This site on peptide methionine sulfoxide reductase asks a binder to handle two kinds of chemistry at once. Nonpolar side chains, which favor being buried, lie beside glutamates and exposed backbone, which need polar partners to replace any water they lose. Here a nanobody meets that surface through a series of substitutions chosen by a script. Every structure and outcome below is a computer prediction, with nothing measured at the bench.

Target sequence: MLHYLNKIKEGFSEGVYENKKYGITKTTFNQGKSIKLYAKELGGNNFISLNYYITKENEFLKPCEMPTQKVITFLQDVQLNEASSS

Starting nanobody: QVQLQESGGGLVQAGGSLRLSCAASGYTDGLQAMAWYRQAPGKEREFVAAIGILGGTKYADSVKGRFTISRDNAKNTVYLQMNSLKPEDTAVYYCAADRSGSFRNMDYWGQGTQVTVSS

Folding the sequences together gives this model.
């Protein structure tokens, strides 16, 4: 199943959201059925944290103590850096 | 406490296109997937397409390549672009949404919009 998290590579990457840089870590478990994502504003205090569960019969986004829309908007709008050096 | 309102149905010739819209209102926080189902006279309601809260899509085999589901989370609205319509696509199209995360049982349903495809 294709979803917003598919554009983000496993492990660490960088992106830009609202003209600010973020370090993004995506960790996938259980053969792709569980995904944890954490994104931290580089040089700032904002962050995004979520768990995402997907199976044949279920799909559930669980933000970690933040509004659902905050997480969705970040995932929709973040522009990932192809030239990002790790 | 969620209302779903479909629009965009109508009469179209075979080979034509229609775009359906479904707007969710009320307590929409926490909605997960949204989907389209359809029911033709004398038939059981069948799945057409679904889109998850993170944009993942699923389609029935009968509509793959012809229908495209999309979602505007800010407007709590889901769309179904229907191209290359066939008389077999004639049905009442229902919008559905879930909060539980289960694809098996949708929690909320709209009243439906009629799509009629003439030969």
């Amino acid at each position: 199943m294709l979803h917003y998290l598919n554009k983000i590579k496993e492990g660490f990457s960088e992106g830009v959201y609202e003209n600010k840089k973020y370090g993004i870590t995506k960790t996938t478990f259980n053969q792709g059925k569980s995904i944890k994502l954490y994104a931290k504003e580089l040089g700032g205090n904002n962050f995004i944290s979520l768990n995402y569960y997907i199976t044949k019969e279920n799909e559930f986004l669980k933000p970690c103590e933040m509004p659902t829309q905050k997480v969705i908007t970040f995932l929709q709008d973040v522009q990932l850096n192809e030239a990002s050096s790790s | 406490q969620v209302q779903l309102q479909e629009s965009g149905g109508g009469l179209v010739q075979a080979g034509g296109s229609l775009r359906l819209s479904c707007a969710a209102s009320g307590y929409t926080d926490g909605l997960q997937a949204m989907a389209w189902y359809r029911q033709a006279p004398g038939k059981e309601r069948e799945f057409v397409a679904a889109i998850g809260i993170l944009g993942g899509t699923k389609y029935a085999d009968s509509v793959k390549g012809r229908f495209t589901i999309s979602r505007d989370n800010a407007k709590n609205t889901v769309y179904l672009q229907m191209n290359s319509l066939k008389p077999e696509d004639t049905a009442v199209y229902y919008c559905a949404a879930d909060r539980s995360g289960s694809f098996r049982n949708m929690d909320y349903w709209g009243q439906g919009t009629q799509v009629t495809v003439s030969s």

Residues are numbered consecutively along each chain, without an antibody numbering scheme. Among the nanobody's binding loops, CDR2 sets Ile53 against target Leu61 and Ile72, and Leu54 among target Tyr4, Leu5, Tyr52, Leu61 and Leu75. In CDR3, Gly101 and Phe103 pair their backbones with those of target Glu59 and Glu57, while Gln32 of CDR1 rests on target Phe60.

All substitutions are in the nanobody. Each candidate is built from and compared with the parent sequence, meaning the best design so far.

## Candidate 1: position 103

Phe103→Leu gives a far poorer predicted binder. The parent's ring lies against target Met1, Glu57, Asn58 and Glu59, and a smaller leucine may cover too little of that surface in this sequence context. The candidate cannot be placed reliably on the target, so its own contacts are unknown.

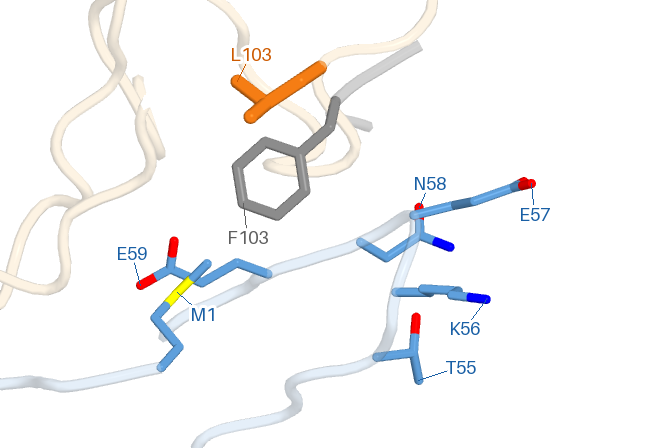
Phe103→Leu is overlaid on the parent's pose near target Met1 and Glu57, with the old side chain gray, the new one orange and target residues blue. Dashes in these pictures mark polar contacts in a single prediction; some don't hold up in repeat predictions, and the text doesn't count them.

## Candidate 2: positions 54, 101 and 102

With Leu54→Met + Gly101→Tyr + Ser102→Lys, the nanobody is a much poorer predicted binder. In the parent, Leu54 fills a hydrophobic patch, Gly101 pairs with the backbone of target Glu59, and Ser102 grazes the target. Tyrosine could crowd that backbone pairing, but no dependable complex emerges and the effects cannot be separated.

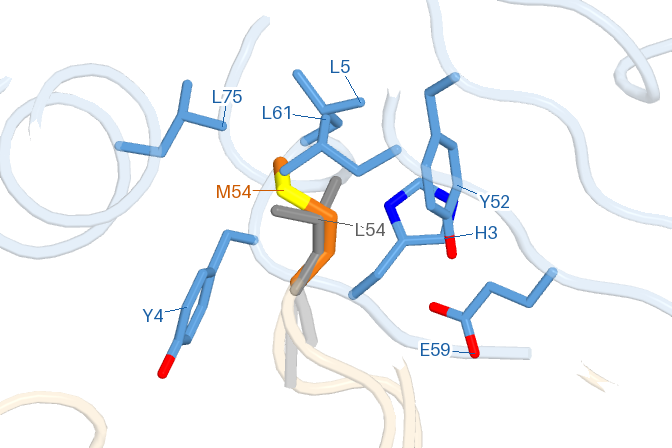
Leu54→Met is superimposed on the parent's pose among target Tyr4, Leu5, Tyr52 and Leu61.

## Candidate 3: positions 29 and 103

Asp29→Glu + Phe103→Leu makes a far poorer predicted binder. The parent's Asp29 only brushes target Thr68, and the new placement is uncertain. Removing the ring at 103 is enough by itself to damage this parent, so the result says little about the longer acid.

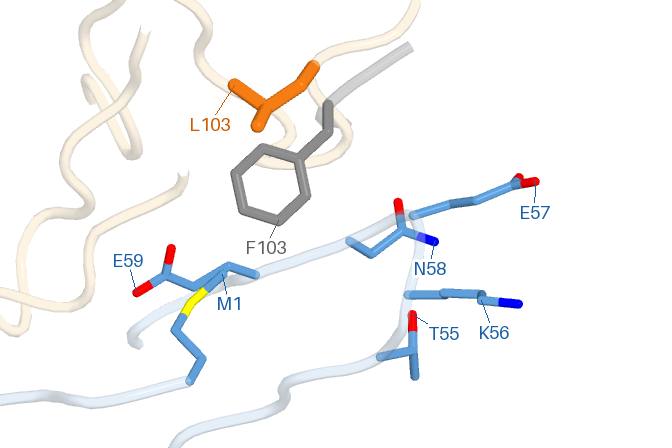
Phe103→Leu appears on the parent's pose beside target Glu57, Asn58 and Glu59.

## Candidate 4: positions 52, 53 and 100

The combination Gly52→Phe + Ile53→Phe + Ser100→Tyr is a much poorer predicted binder. Rings replace the isoleucine that fits against target Leu61 and Ile72, along with small residues that skim target Glu59 and Phe60. Crowding is plausible, although there is no trustworthy arrangement to confirm it.

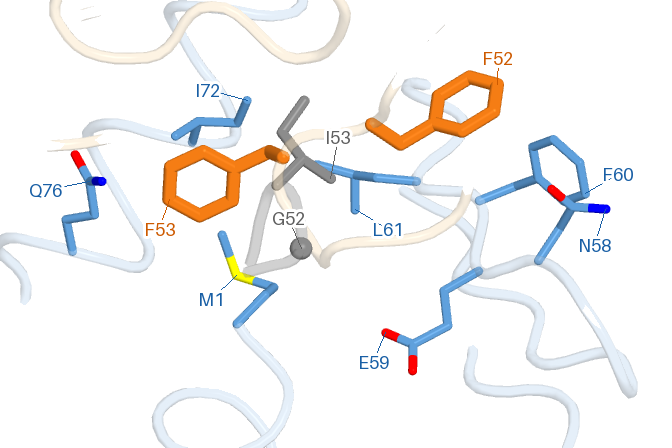
Ile53→Phe + Gly52→Phe is shown with target Glu59, Phe60, Leu61 and Ile72.

## Candidate 5: positions 54 and 100

Leu54→Val + Ser100→Arg yields a poorer predicted binder. Valine is still nonpolar but may fall short of the target leucines and tyrosines that Leu54 reaches, while arginine adds bulk and charge near target Phe60. With the binding geometry unresolved, either could be responsible.

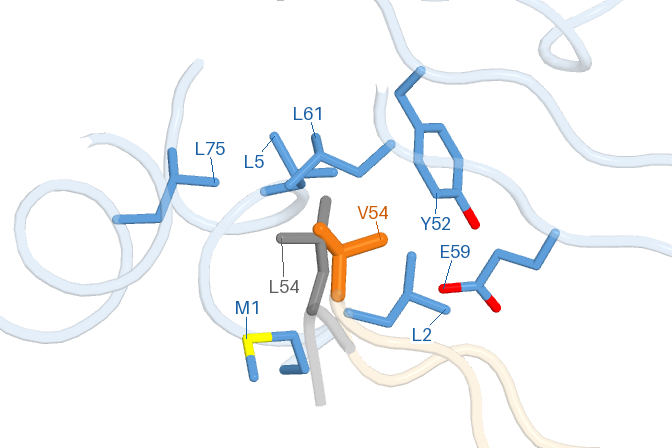
Leu54→Val is drawn with target Leu5, Tyr52, Leu61 and Leu75.

## Candidate 6: position 99

Arg99→Phe alone produces a far poorer predicted binder. The arginine makes only glancing contact with target Phe60, yet the candidate has no reliable placement. Direct contacts do not explain this; perhaps the arginine helps shape CDR3.

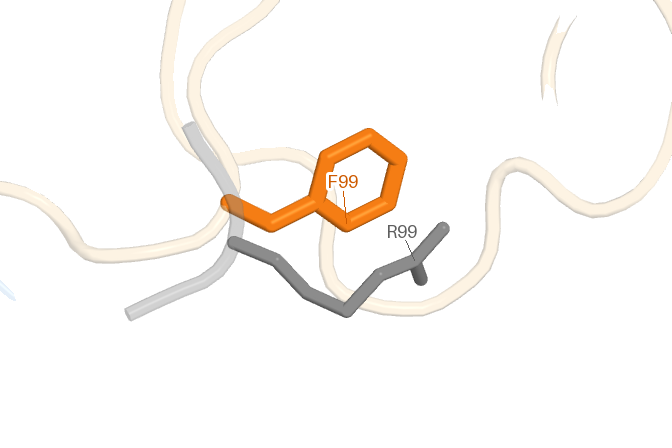
Arg99→Phe is shown with no target residue near enough to draw.

## Candidate 7: positions 55 and 103

A nanobody carrying Gly55→Lys + Phe103→Pro is a much poorer predicted binder. The parent's Gly55 lightly meets target Leu2, His3 and Tyr4, and Phe103 pairs with the backbone of target Glu57. Proline restricts the backbone and lacks an amide hydrogen, while replacing glycine can strain a turn. Either might matter, but the new complex is too uncertain to tell.

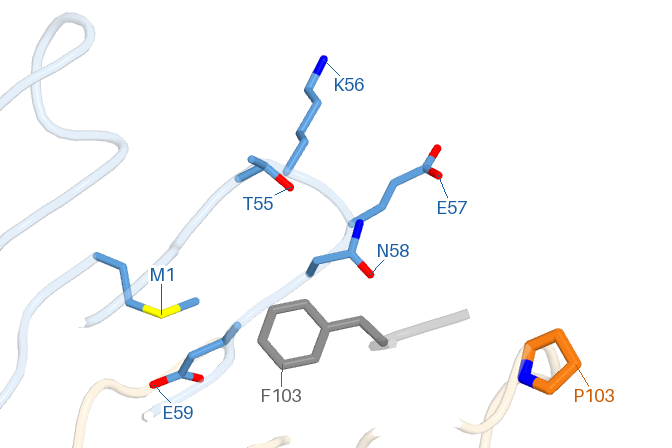
Phe103→Pro is laid over the parent's pose near target Glu57, Asn58 and Glu59.

## Candidate 8: position 98

Asp98→Asn gives a better predicted binder. Neither residue keeps steady contact with the target, but the interface shifts elsewhere. The backbone of nanobody Gly56 gains a hydrogen bond to target Glu59, and nanobody Lys58 forms a salt bridge with target Glu57. Meanwhile, nanobody Leu54 gives up its backbone pairing with target Tyr4 and its packing against Tyr4 and Leu75.

Removing the charge presumably acts indirectly, perhaps by changing how the loops settle beside an acidic surface. This candidate becomes the parent sequence.

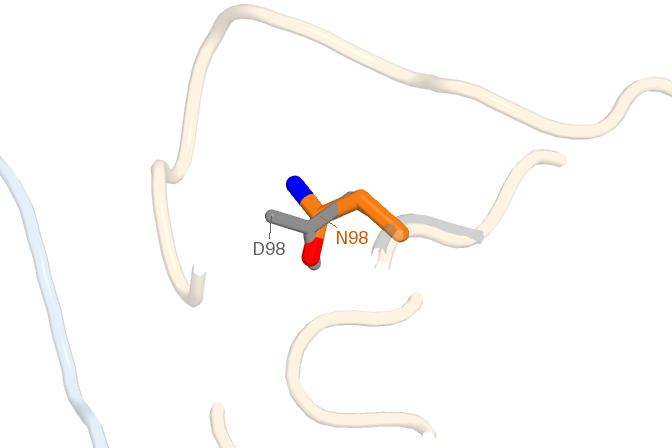
Asp98→Asn is shown with the old nanobody overlaid on the new pose and no target residue close enough to draw.

## Candidate 9: positions 56 and 103

With Gly56→Ser + Phe103→Leu, the nanobody is a better predicted binder. Ser56 keeps the backbone hydrogen bond to target Glu59 and adds one from its hydroxyl, a natural partner for a carboxylate. Nanobody Ile53 also gains packing and a backbone hydrogen bond there. Leu103 retains backbone pairing and packing with target Glu57 but covers less than the ring did, and the salt bridge from nanobody Lys58 disappears.

The leucine that hurt the starting design is now accommodated, possibly because CDR2 holds Glu59 more securely. Both substitutions pass into the parent sequence.

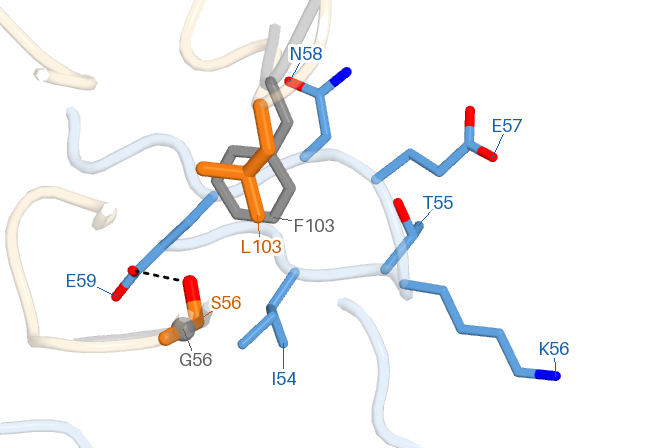
Phe103→Leu + Gly56→Ser appears beside target Glu57, Asn58 and Glu59.

## Candidate 10: positions 54 and 103

Leu54→Asn + Leu103→Lys makes a far poorer predicted binder. In this parent, Leu54 nestles among target Met1, Leu5, Tyr52 and Leu61, surroundings that probably suit a polar amide badly. Lysine could in principle pair with target Glu57, where Leu103 rests, but no convincing complex forms.

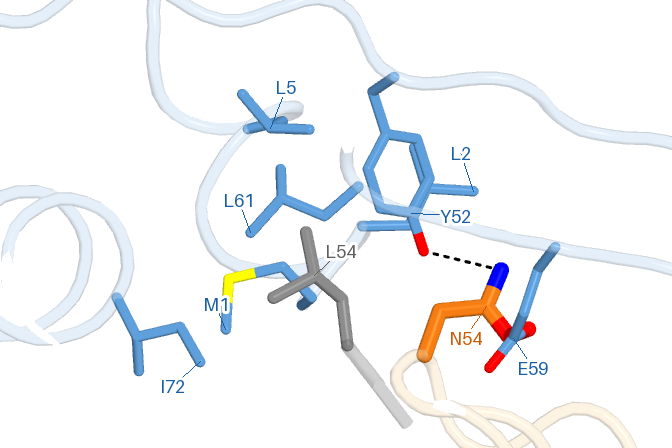
Leu54→Asn is drawn among target Met1, Leu5, Tyr52 and Leu61.

## Candidate 11: positions 29, 58 and 105

The combination Asp29→Glu + Lys58→Leu + Asn105→Arg is a better predicted binder. Glu29 preserves the hydrogen bonds that the parent's aspartate now makes to target Thr68. Leu58 packs against target Glu57, which lysine was only grazing, and nanobody Ser56 gains packing on target Glu59. Position 105 has no lasting target contact before or after.

Leucine may suit the nonpolar stem of the glutamate, though no substitution can be credited individually. All three join the parent sequence.

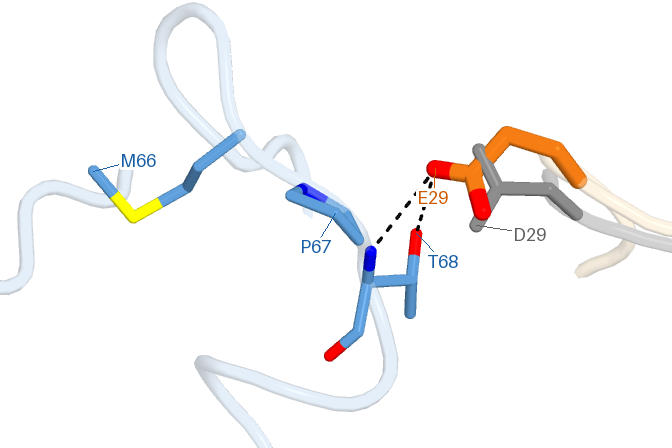
Asp29→Glu is shown next to target Met66, Pro67 and Thr68.

## Candidate 12: positions 100, 103 and 104

Ser100→Phe + Leu103→Tyr + Arg104→Tyr yields a much poorer predicted binder. Nanobody Phe100 remains peripheral, while Tyr103 spreads across target Lys56 through Glu59. Tyr104 still leans on target Glu57 but loses arginine's salt bridge, and the backbones of nanobody Ile53 and Gly55 lose their hydrogen bonds to target Glu59. Broader packing apparently does not repay those polar losses.

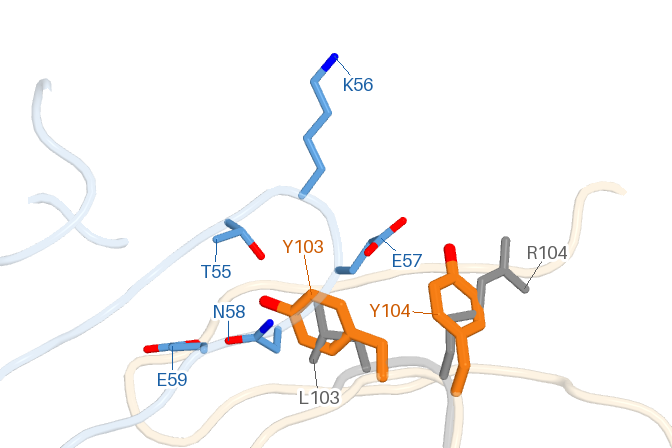
Leu103→Tyr + Arg104→Tyr is pictured along target Thr55 through Glu59.

## Candidate 13: positions 52 and 104

Gly52→Lys + Arg104→Lys produces a far poorer predicted binder. Lys52 presses against target Glu59, which glycine hardly reached, and that glutamate loses its hydrogen bonds from the backbone of nanobody residues 53 to 55. Lys104 contacts target Glu57 without the former salt bridge, although nanobody Leu54 recovers its contacts with target Tyr4 and Leu75. A positive charge beside an acid may do harm if it displaces well-positioned donors.

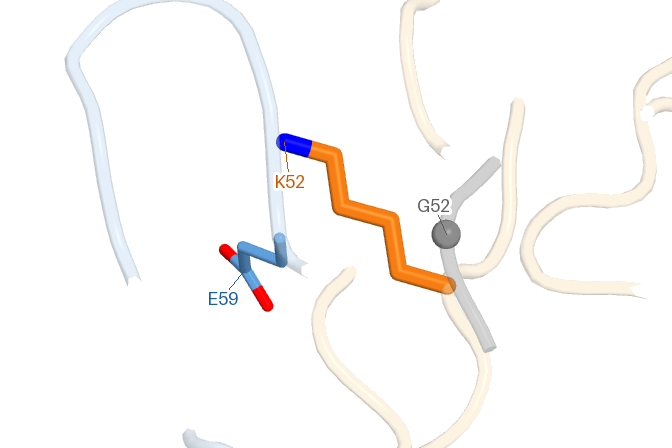
Gly52→Lys is shown with target Glu59.

## Candidate 14: positions 52, 56 and 100

With Gly52→Lys + Ser56→Tyr + Ser100→Thr, the design is a much poorer predicted binder. The parent's Gly52 and Ser56 both sit by target Glu59, while Ser100 skims target Asn58 and Phe60. Tyrosine carries its hydroxyl much farther out than serine and probably cannot supply the same hydrogen bond, though the new contacts are unresolved.

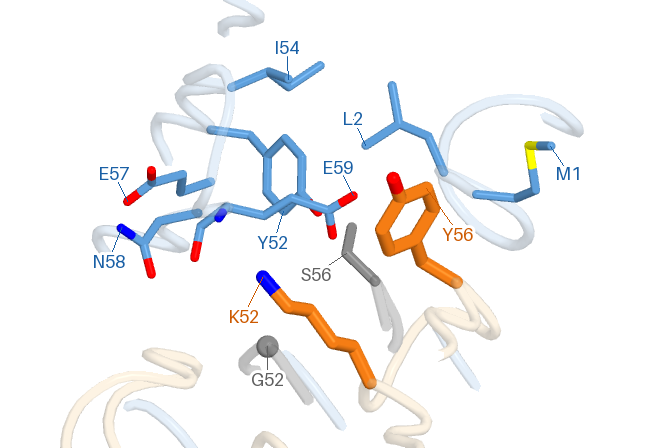
Ser56→Tyr + Gly52→Lys appears near target Tyr52, Glu57 and Glu59.

## Candidate 15: positions 53, 102 and 103

Ile53→Tyr + Ser102→Leu + Leu103→Arg gives a far poorer predicted binder. Larger, more polar groups replace the side chains lying on target Leu61, Ile72 and Glu57, and a marginal serine becomes hydrophobic. Disturbed packing is a reasonable guess, but the model cannot settle where this nanobody sits.

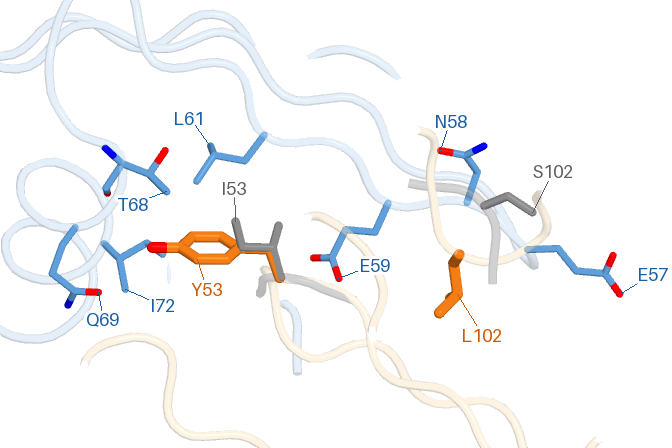
Ile53→Tyr + Ser102→Leu is overlaid on the parent's pose near target Glu57, Asn58, Leu61 and Ile72.

## Candidate 16: positions 52, 54 and 56

A nanobody bearing Gly52→Asp + Leu54→Asn + Ser56→Tyr is a much poorer predicted binder. Its placement is unreliable, but the parent suggests possible costs. Aspartate brings like charge toward target Glu59, asparagine removes a nonpolar partner of target Leu5 and Tyr52, and tyrosine replaces the compact serine bonded to that same glutamate.

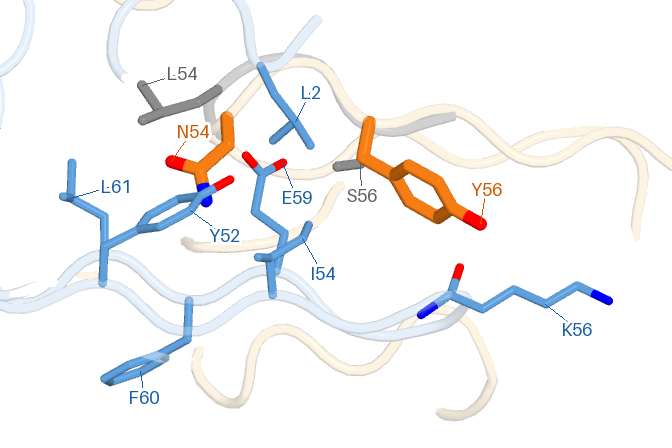
Leu54→Asn + Ser56→Tyr is superimposed on the parent's pose beside target Tyr52, Glu59 and Leu61.

## Candidate 17: positions 29 and 54

Glu29→Tyr + Leu54→Trp makes a far poorer predicted binder. The carboxylate that bonds to target Thr68 is gone, and tryptophan may be too large for leucine's place against target Leu5 and Tyr52. Without a dependable complex, the cause stays open.

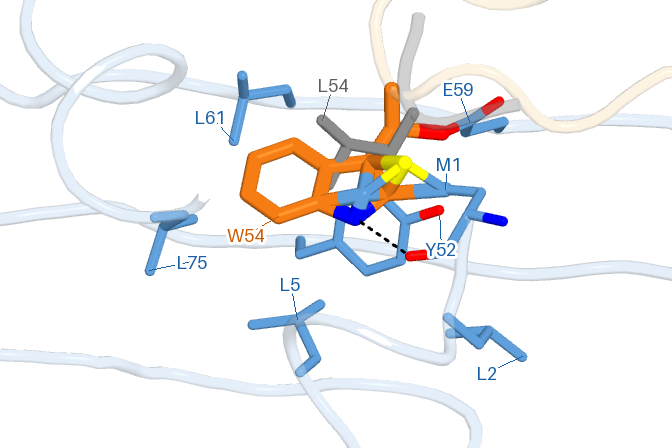
Leu54→Trp is drawn with target Leu5, Tyr52, Leu61 and Leu75.

## Candidate 18: position 53

Ile53→Arg alone results in a much poorer predicted binder. Isoleucine lies against target Leu61 and Ile72 and offers its backbone to target Glu59. The candidate adopts a different pose, with arginine forming a salt bridge to target Glu14 close to the like charge of target Lys21. The original hydrophobic seat seems unable to accommodate a long, charged side chain.

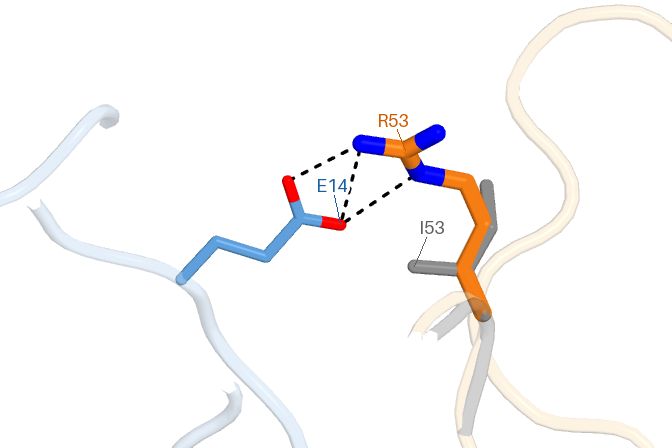
Ile53→Arg is shown near target Glu14, with the old nanobody overlaid on the new pose.

## Candidate 19: positions 54, 100 and 101

The combination Leu54→Arg + Ser100→Leu + Gly101→Gln is a far poorer predicted binder. It puts charge where leucine meets target Leu5 and Tyr52, enlarges a peripheral serine, and adds a side chain where glycine pairs with target Glu59. Both packing and backbone pairing could suffer, though the prediction is too uncertain to show how.

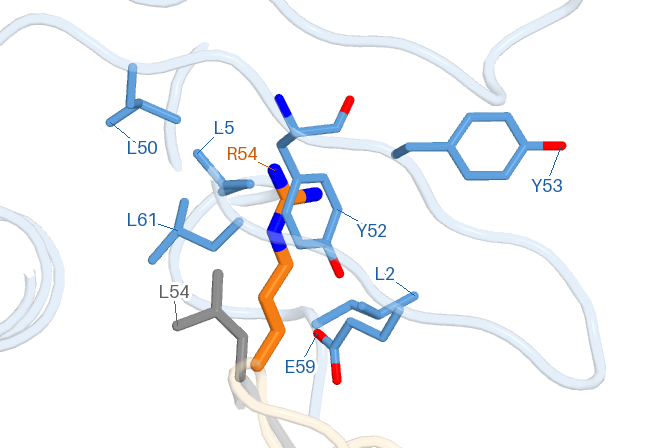
Leu54→Arg is laid over the parent's pose among target Leu5, Tyr52 and Leu61.

## What this target wants

Candidate 11 is the best design overall. It carries Asp29→Glu + Gly56→Ser + Lys58→Leu + Asp98→Asn + Phe103→Leu + Asn105→Arg and is a far better predicted binder than the start, with a confidently modelled interface.

Final nanobody: QVQLQESGGGLVQAGGSLRLSCAASGYTEGLQAMAWYRQAPGKEREFVAAIGILGSTLYADSVKGRFTISRDNAKNTVYLQMNSLKPEDTAVYYCAANRSGSLRRMDYWGQGTQVTVSS

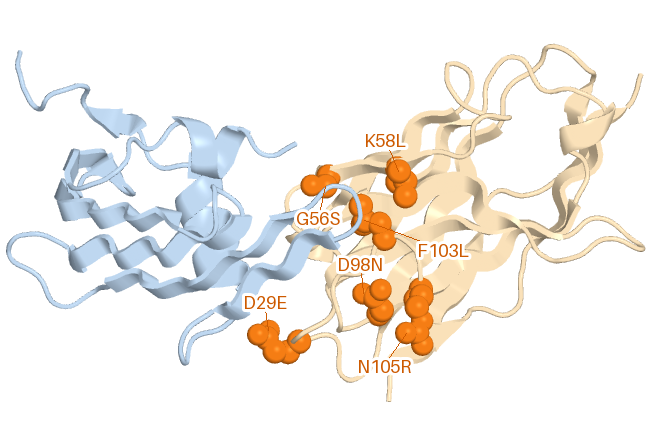
The whole final complex shows the target in pale blue and the nanobody in pale orange, with side chains that differ from the start as orange spheres.

The predictions favor a compact CDR2 that surrounds target Glu59 with hydrogen bonds, supplied by the backbone of nanobody residues 53 to 56 and a small hydroxyl side chain at 56. The same loop presents branched, nonpolar side chains: Ile53 for target Leu61 and Ile72, and Leu54 for target Leu5 and Tyr52.

In CDR3, they favor backbone pairing from Gly101 and Leu103 to target Glu59 and Glu57. That second glutamate also takes packing from nanobody Leu58 and Leu103 and a salt bridge from Arg104. Completing the interface, nanobody Glu29 bonds to target Thr68, Gln32 meets target Phe60 and the Leu61 backbone, and framework Asn73 rests on target Ile72. Behind the contacts, neutral asparagine is preferred to aspartate at nanobody position 98.

The predictions disfavor arginine at nanobody position 53 and phenylalanine at 99. Every candidate replacing nanobody Gly52, Leu54, Gly101 or Arg104 also fares worse, although always alongside other substitutions. Added aromatic bulk brings no predicted gain, and leucine at 103 is favored only in a sequence whose CDR2 also engages target Glu59.